# Reading the interface between a minibinder and dihydrodipicolinate reductase

The surface this binder covers, on dihydrodipicolinate reductase from Rhodobacterales, is made of several strands and two loops. One loop presents a proline and a leucine, the other an alanine and a phenylalanine, and the strands add a tryptophan, other nonpolar side chains and a few arginines. The binder is a helical protein of 67 residues. All structures and binding outcomes here are computed rather than measured.

Target sequence: MKFILFFLFMLIAIKAFSNEKFDKISNEMDFLEIVDGHTLSRPLIKLVVQNDGSITGKAAFRAVNGNWSWDNQLFCRTLFWGERDLGLNCQLVEYNGEIIRFTADEGTGAFADFTIEKN

Starting binder: MTYTEAEVEEVAKVLAKWFKKNDPEATLGLTDEQRLQFARFHIENEPRGLSPEESLAAFRREVLAAQ

Predicted complex (target, then binder):
Amino acid sequence: MKFILFFLFMLIAIKAFSNEKFDKISNEMDFLEIVDGHTLSRPLIKLVVQNDGSITGKAAFRAVNGNWSWDNQLFCRTLFWGERDLGLNCQLVEYNGEIIRFTADEGTGAFADFTIEKN
Amino acid sequence: MTYTEAEVEEVAKVLAKWFKKNDPEATLGLTDEQRLQFARFHIENEPRGLSPEESLAAFRREVLAAQ
Repeated sequence: MKFILFFLFMLIAIKAFSNEKFDKISNEMDFLEIVDGHTLSRPLIKLVVQNDGSITGKAAFRAVNGNWSWDNQLFCRTLFWGERDLGLNCQLVEYNGEIIRFTADEGTGAFADFTIEKN
Repeated sequence: MTYTEAEVEEVAKVLAKWFKKNDPEATLGLTDEQRLQFARFHIENEPRGLSPEESLAAFRREVLAAQ
């Protein structure tokens, strides 16, 4: 009986570690400290977010180009994926020390996680 | 923008390689045609920013379960 309870408690602890703690990135300076000089990476996607306000990279073998600004605690970006205009979207940014998370539609939409490749 | 059959096959290979390394049971039961359908789905839904696992779950829910 007690061994079953300990096993169940251990499973809960494992789930807690897999849910990494994300902190909100509320200002541009903290954002740039994380991303400047680095590559944001996930399968089929590599992006560089530069301090000059540019976004460059590739997604699914097509060029990505765009611009960003920090506005009201949000990462606001325009992007072209190849010739496709993805439009303006302002996104909530969070970071857990390893993964940077962008959540679309001012934090109400879908999120995308990137790892940081140090250059 | 239009992807060639060869490009879709290459996306399918990249995704298959990722799942083999990171979650090898996730794609069990998919036919070769379904793996290509998944690659096309992933490309079409690239703006959603889904991880490979989220994209596979969406593909199963939105494409396979709707058939």

Each round edits the best design so far and is judged against it.

1. What happens to binding with glycine in place of the binder's Glu7? It likely goes down. Glu7, in the first helix, forms a salt bridge with the target's Arg62, and the glycine variant cannot be placed reliably on the target. Glycine removes the charge and tends to loosen helices, so either effect could be responsible. The starting design stays.

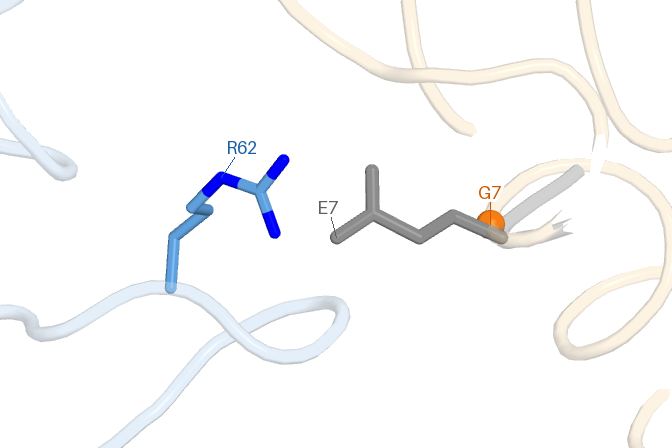
Glycine in place of Glu7 near target Arg62, overlaid on the earlier pose, with the old residue gray, the new orange and the target's blue. The close-ups each come from a single predicted structure, whose polar contacts are dashed; the text goes by what most predictions agree on, which may be fewer bonds.

2. Can you tell how binding shifts, if at all, with alanine in place of the binder's Val11? It is predicted to shift sharply upward. This first-helix valine rests against target Phe61, whereas alanine meets both Phe61 and Leu44. The binder's Tyr3 and Glu7 now reach target Phe61 too, and its Val14 reaches target Pro43. A smaller side chain apparently lets the helix settle closer. Ala11 is carried forward.

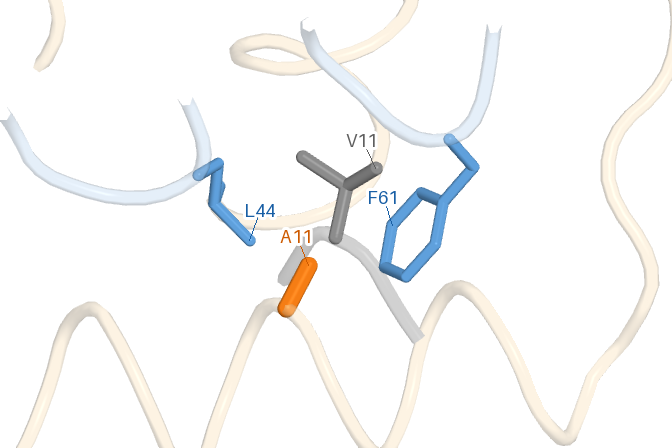
Alanine in place of Val11, beside target Leu44 and Phe61.

3. Say we put lysine in place of the binder's Val14: gain, loss, or no real change? A predicted loss. From the first helix, valine covers the target's Pro43 and Leu44, while lysine keeps only Leu44. A long, charged side chain probably suits this nonpolar loop less well, and Val14 stays.

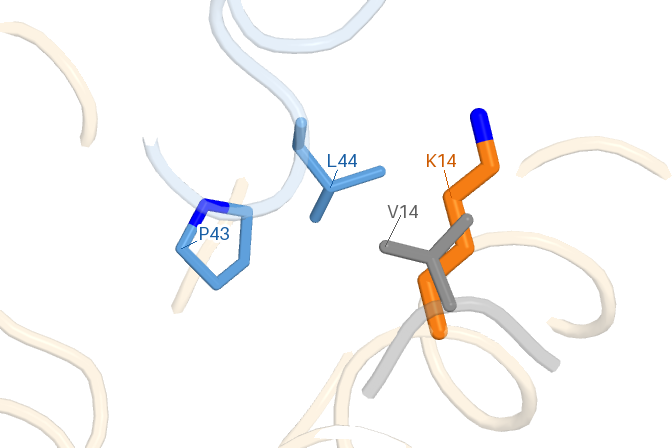
Lysine in place of Val14, beside target Pro43 and Leu44.

4. Is aspartate in place of the binder's Glu7 neutral for binding? No, it is predicted to be very detrimental. Aspartate still touches target Phe61 but loses the salt bridge to Arg62. The binder's Thr2 also loses its backbone hydrogen bond to that arginine, and its Tyr3 lets go of target Ala60 and Phe61. The charge is unchanged, so being one carbon shorter seems to be the trouble.

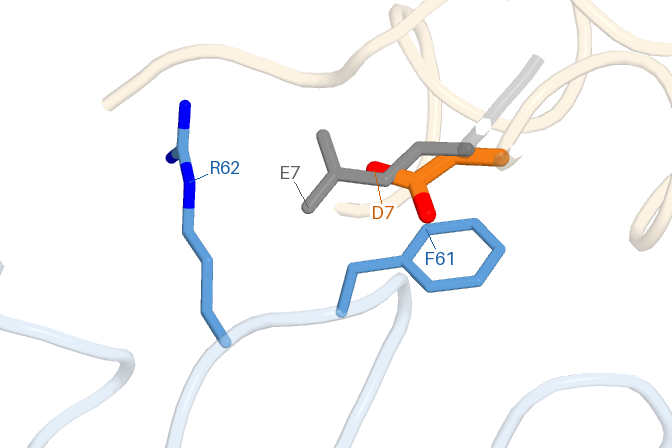
Aspartate in place of Glu7, beside target Phe61 and Arg62.

5. What happens when the binder has both aspartate in place of Glu7 and arginine in place of Glu46? Binding likely falls steeply. Glu46, in the second helix, lies against the target's Ala59, Ala60 and Trp81, but the variant has no dependable pose to compare. Since aspartate is costly alone, this pair says little about the arginine.

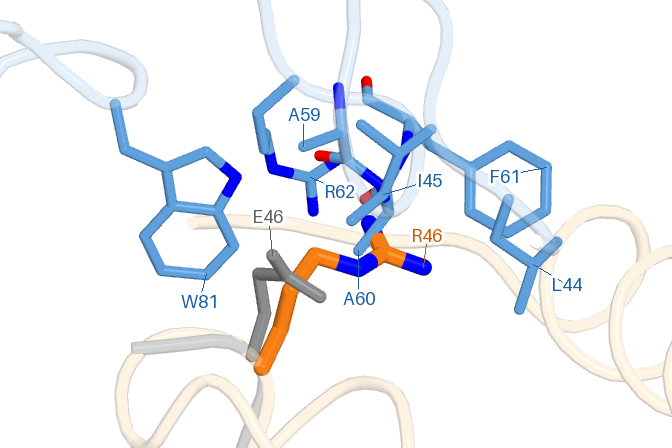
Arginine in place of Glu46, overlaid on the earlier pose near target Ala59, Ala60, Arg62 and Trp81.

6. How does binding shift, if at all, with tyrosine in place of the binder's Ile43? The prediction shifts far downward. This second-helix isoleucine sits against the target's Ala60 and Phe61, and with tyrosine no convincing complex emerges. A large, rigid ring may not fit beside that loop.

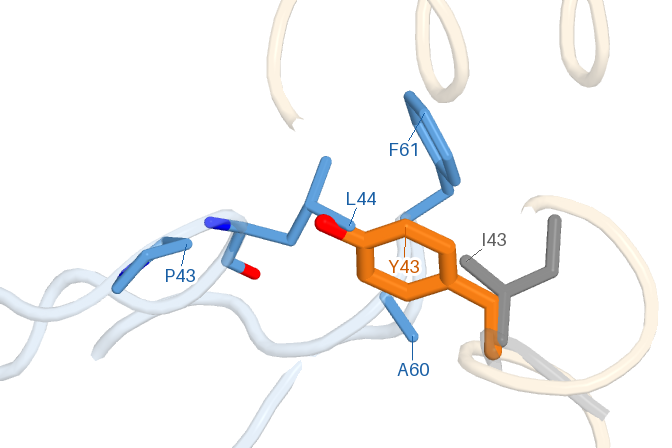
Tyrosine in place of Ile43, overlaid on the earlier pose near target Ala60 and Phe61.

7. Suppose we put leucine in place of the binder's Glu7: gain, loss, or no real change? A large computed loss. Leucine could in principle cover target Phe61 as glutamate does, but it cannot pair with Arg62, and the binder's placement becomes uncertain. Leucine suits helices well, which points to the missing charge as the cause.

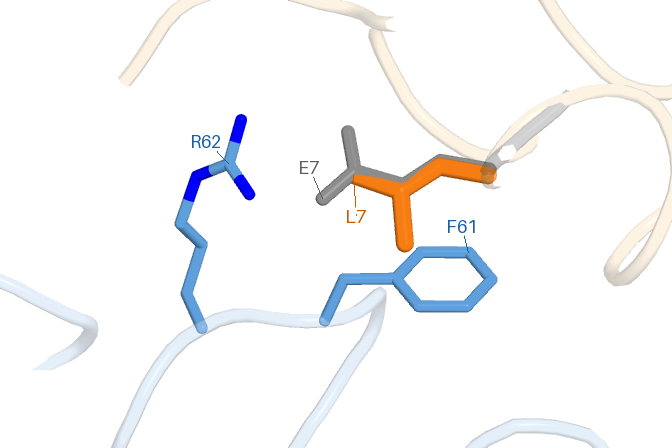
Leucine in place of Glu7, overlaid on the earlier pose near target Phe61 and Arg62.

8. Is it neutral to give the binder tyrosine in place of Val14 and methionine in place of Leu15? No, predicted binding suffers badly. Tyrosine keeps valine's contacts with target Pro43 and Leu44, but methionine only grazes Leu44, where leucine sits against it. The binder's Ala11 also loses target Leu44, and its Pro47 loses target Arg84. The first helix may be pushed outward, though neither edit can be blamed alone.

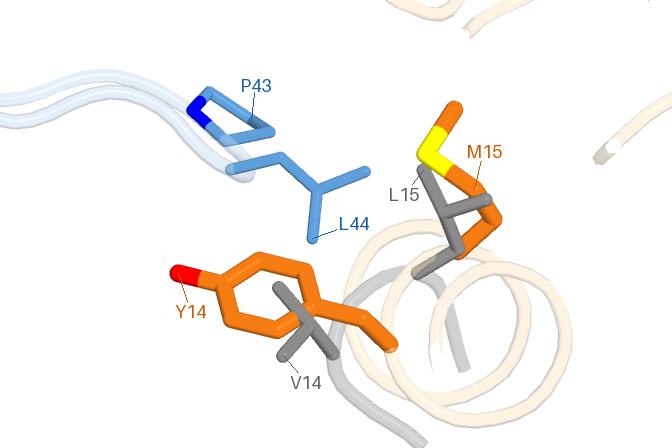
Tyrosine in place of Val14 and methionine in place of Leu15, beside target Pro43 and Leu44.

9. What happens with arginine in place of the binder's Glu46 as the only edit? Binding likely drops a long way. Even with Glu7 intact, the binder finds no trustworthy position. Arginine may be too long for the space by target Ala59, Ala60 and Trp81, or its charge may be unwelcome on a surface that already carries arginines.

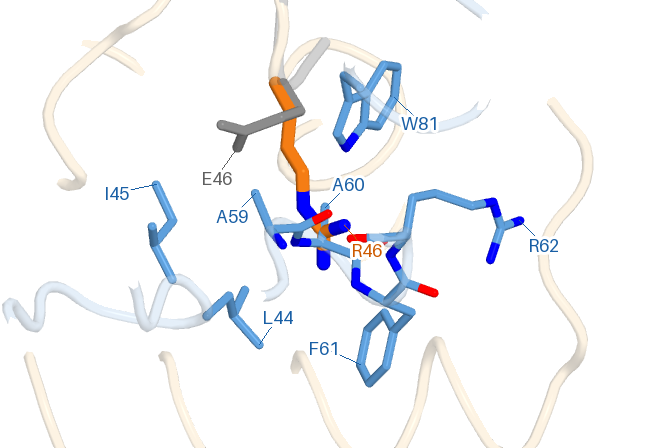
Arginine in place of Glu46, overlaid on the earlier pose near target Ala59, Ala60 and Trp81.

10. Can you say how binding shifts, if at all, with phenylalanine in place of the binder's Pro52? It is expected to shift strongly downward. Proline, in the third helix, rests on target Pro43. The variant adopts a different pose, with phenylalanine against target Ala13 and Ile14, which suggests that the original arrangement has little room for the bigger ring.

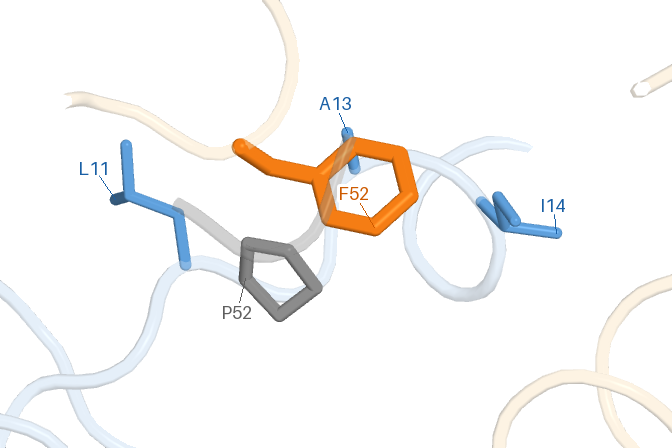
Phenylalanine in place of Pro52 near target Ala13 and Ile14, with the earlier binder overlaid on the variant's pose.

11. Say the binder gets methionine in place of Leu15 and phenylalanine in place of Ser51: gain, loss, or no real change? A heavy predicted loss. Methionine keeps the contact with target Leu44. The loop serine only brushes target Arg42, whereas phenylalanine lies against Arg42 and Asp113; meanwhile, the binder's Pro47 loses target Arg84. These contacts do not readily explain so large a drop, and the two edits cannot be separated.

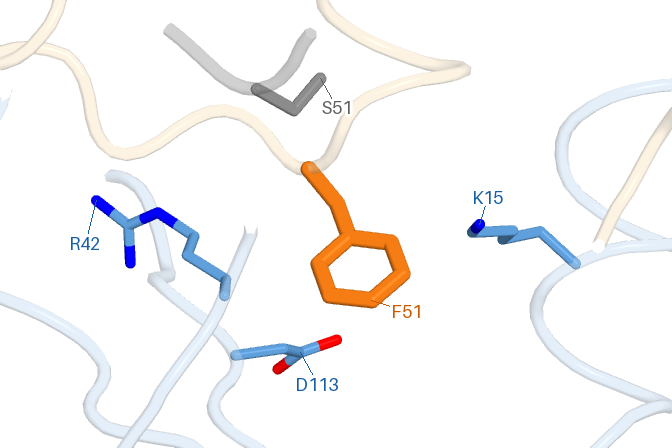
Phenylalanine in place of Ser51, beside target Lys15, Arg42 and Asp113.

12. Is isoleucine in place of the binder's Glu7, together with tyrosine in place of its Glu46, a neutral change? No, it is modelled as highly detrimental, with no reliable bound arrangement. Isoleucine cannot form the salt bridge to target Arg62, which may be enough to explain the result. Whether tyrosine fits beside target Trp81 remains unknown.

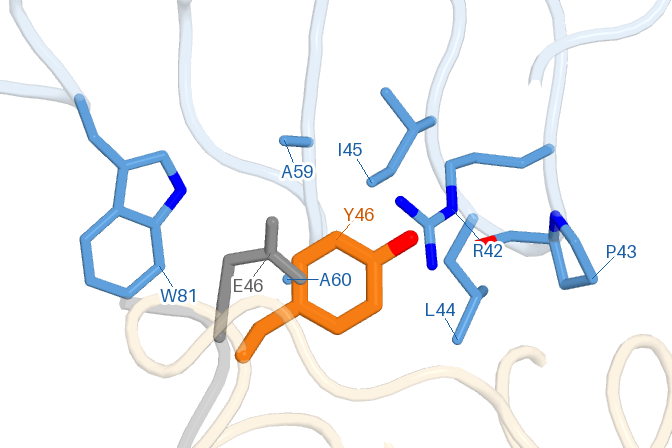
Tyrosine in place of Glu46, overlaid on the earlier pose near target Ile45, Ala59, Ala60 and Trp81.

13. What happens to binding with aspartate in place of the binder's Val14? It likely goes down a great deal, and the pose becomes doubtful. Burying a charge against the target's nonpolar Pro43 and Leu44 would strip it of water without supplying a partner. That reading also fits the predicted loss with lysine.

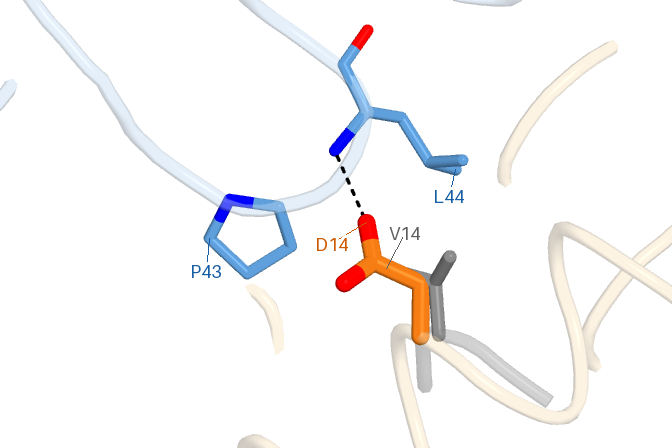
Aspartate in place of Val14, beside target Pro43 and Leu44.

14. Which way does binding shift, if at all, with valine in place of the binder's Glu7? Far downward, in the prediction, with no clear placement on the target. Like every other replacement tried here, valine lacks the combination of length and negative charge that seems necessary to hold target Arg62. The design from round 2 remains the best so far.

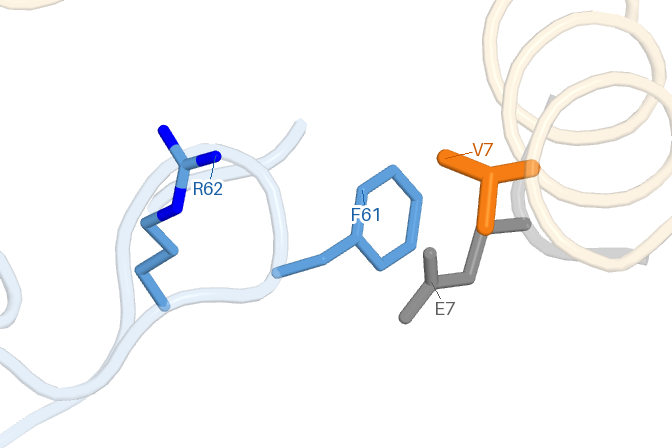
Valine in place of Glu7, beside target Phe61 and Arg62.

15. Say we build the binder with phenylalanine in place of Tyr3 and proline in place of Thr27: gain, loss, or no real change? A predicted gain. Phenylalanine gives up tyrosine's hydrogen bond to the backbone of target Ala60, but keeps Phe61 and Arg62 and adds Trp81. The binder's Pro47 gains target Leu86, and its Gly49 gains a backbone hydrogen bond to target Arg42. Binder position 27 has no lasting target contact before or after. Both edits lie in loops, where better ring packing or stiffening by proline might help, but their effects cannot be told apart. Both are carried forward.

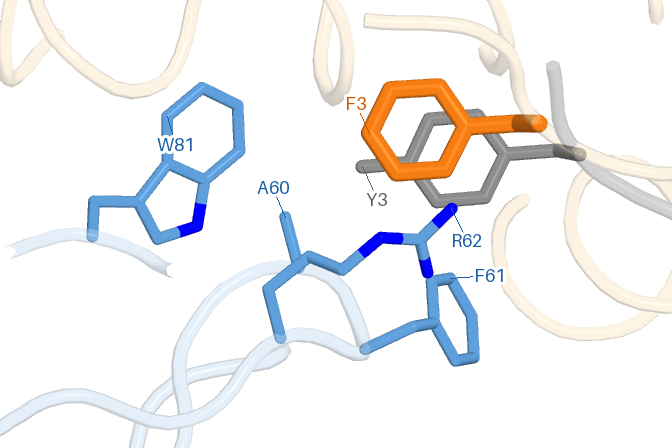
Phenylalanine in place of Tyr3, beside target Ala60, Phe61, Arg62 and Trp81.

16. Is isoleucine in place of the binder's Glu46 neutral for binding? No, it is predicted to be beneficial. Both side chains touch the target's Ile45, Ala59, Ala60 and Trp81, and the binder's Phe3 now meets Ala60 as well. This patch is nonpolar, so a compact hydrocarbon probably suits it better than charged glutamate or arginine. Ile46 is carried forward.

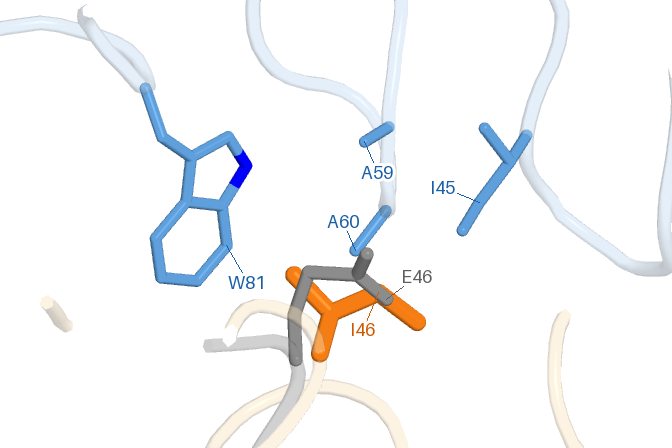
Isoleucine in place of Glu46, beside target Ile45, Ala59, Ala60 and Trp81.

17. What happens to binding with methionine in place of the binder's Ile43? It likely stays about level. Methionine keeps the contacts with target Ala60 and Phe61, although the binder's Phe3 and Ala11 lose target Phe61 and its Ile46 loses target Ala59. A flexible chain can perhaps adapt where tyrosine's ring cannot. With no clear gain, Ile43 stays.

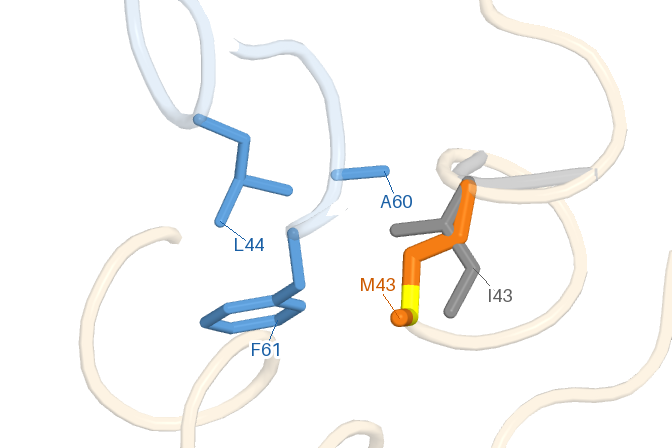
Methionine in place of Ile43, beside target Leu44, Ala60 and Phe61.

18. Can you tell how binding shifts, if at all, when the binder has aspartate in place of Met1 and asparagine in place of Glu44? Predicted binding hardly shifts. The terminal methionine leans on target Arg62 and Trp81, while aspartate makes no consistent contact. In the second helix, glutamate and asparagine alike only skim target Trp81. Unless the effects cancel, neither position seems to contribute much. Neither edit is kept.

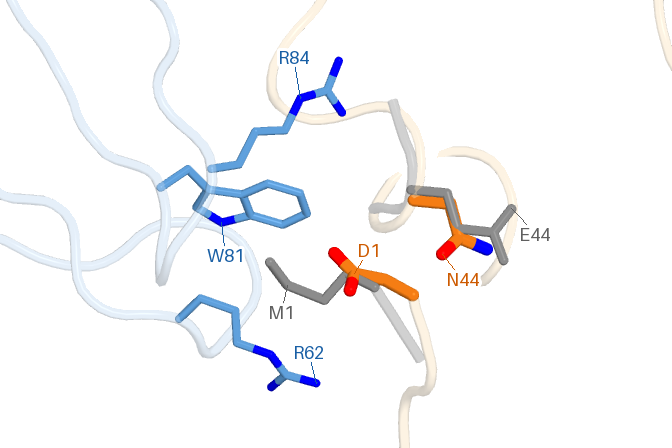
Aspartate in place of Met1 and asparagine in place of Glu44, with target Arg62, Trp81 and Arg84.

19. Suppose we put alanine in place of the binder's Glu10: gain, loss, or no real change? No real change is predicted. Both residues touch target Phe61 from the first helix, so the contact probably depends on atoms near the backbone rather than on the charged tip. Glu10 stays.

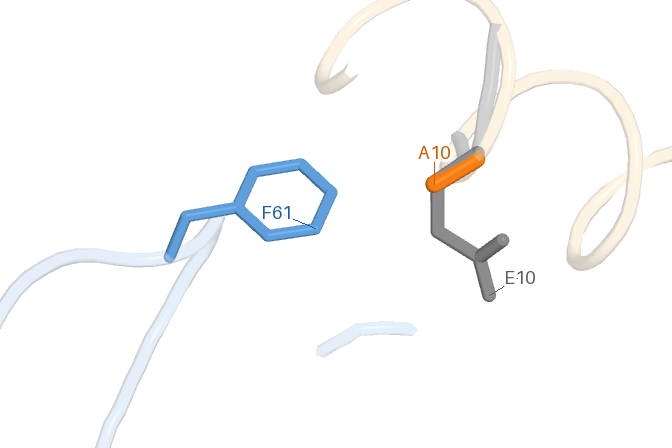
Alanine in place of Glu10, beside target Phe61.

The best design overall comes from round 16 and is predicted to bind far better than the start, with a confidently modelled interface. It has phenylalanine in place of Tyr3, alanine in place of Val11, proline in place of Thr27 and isoleucine in place of Glu46.

Final binder: MTFTEAEVEEAAKVLAKWFKKNDPEAPLGLTDEQRLQFARFHIENIPRGLSPEESLAAFRREVLAAQ

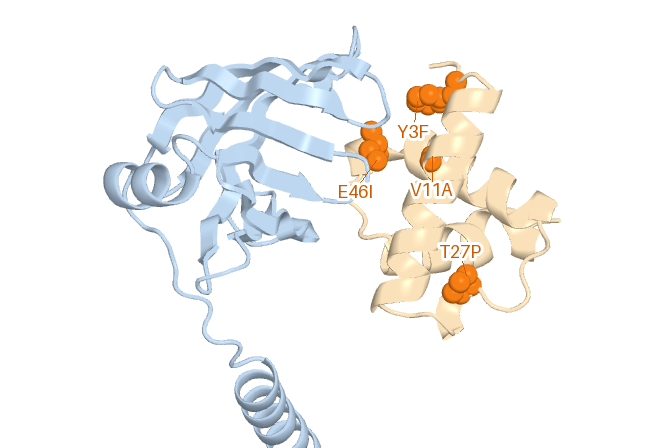
The final complex, with the target pale blue, the binder pale orange and side chains that differ from the start as orange spheres.

So what does this target want from a binder? The predictions favor close nonpolar packing over its two loops, along with a salt bridge from binder Glu7 to target Arg62. On the binder, they favor a small alanine at 11 against target Leu44 and Phe61, valine at 14 and proline at 52 against target Pro43, and isoleucine at 46 on the patch beside target Trp81. Binder position 43 takes isoleucine or methionine. Phenylalanine at 3 and proline at 27 are favored as a pair, while positions 1, 10 and 44 appear tolerant of the edits tried.

The predictions disfavor shortening or neutralizing the binder's Glu7, either charge at 14, arginine at 46, and aromatic bulk at 43 or 52. Methionine at 15 also fares poorly, though it appears only alongside an aromatic edit at 14 or 51, so its own effect is unsettled.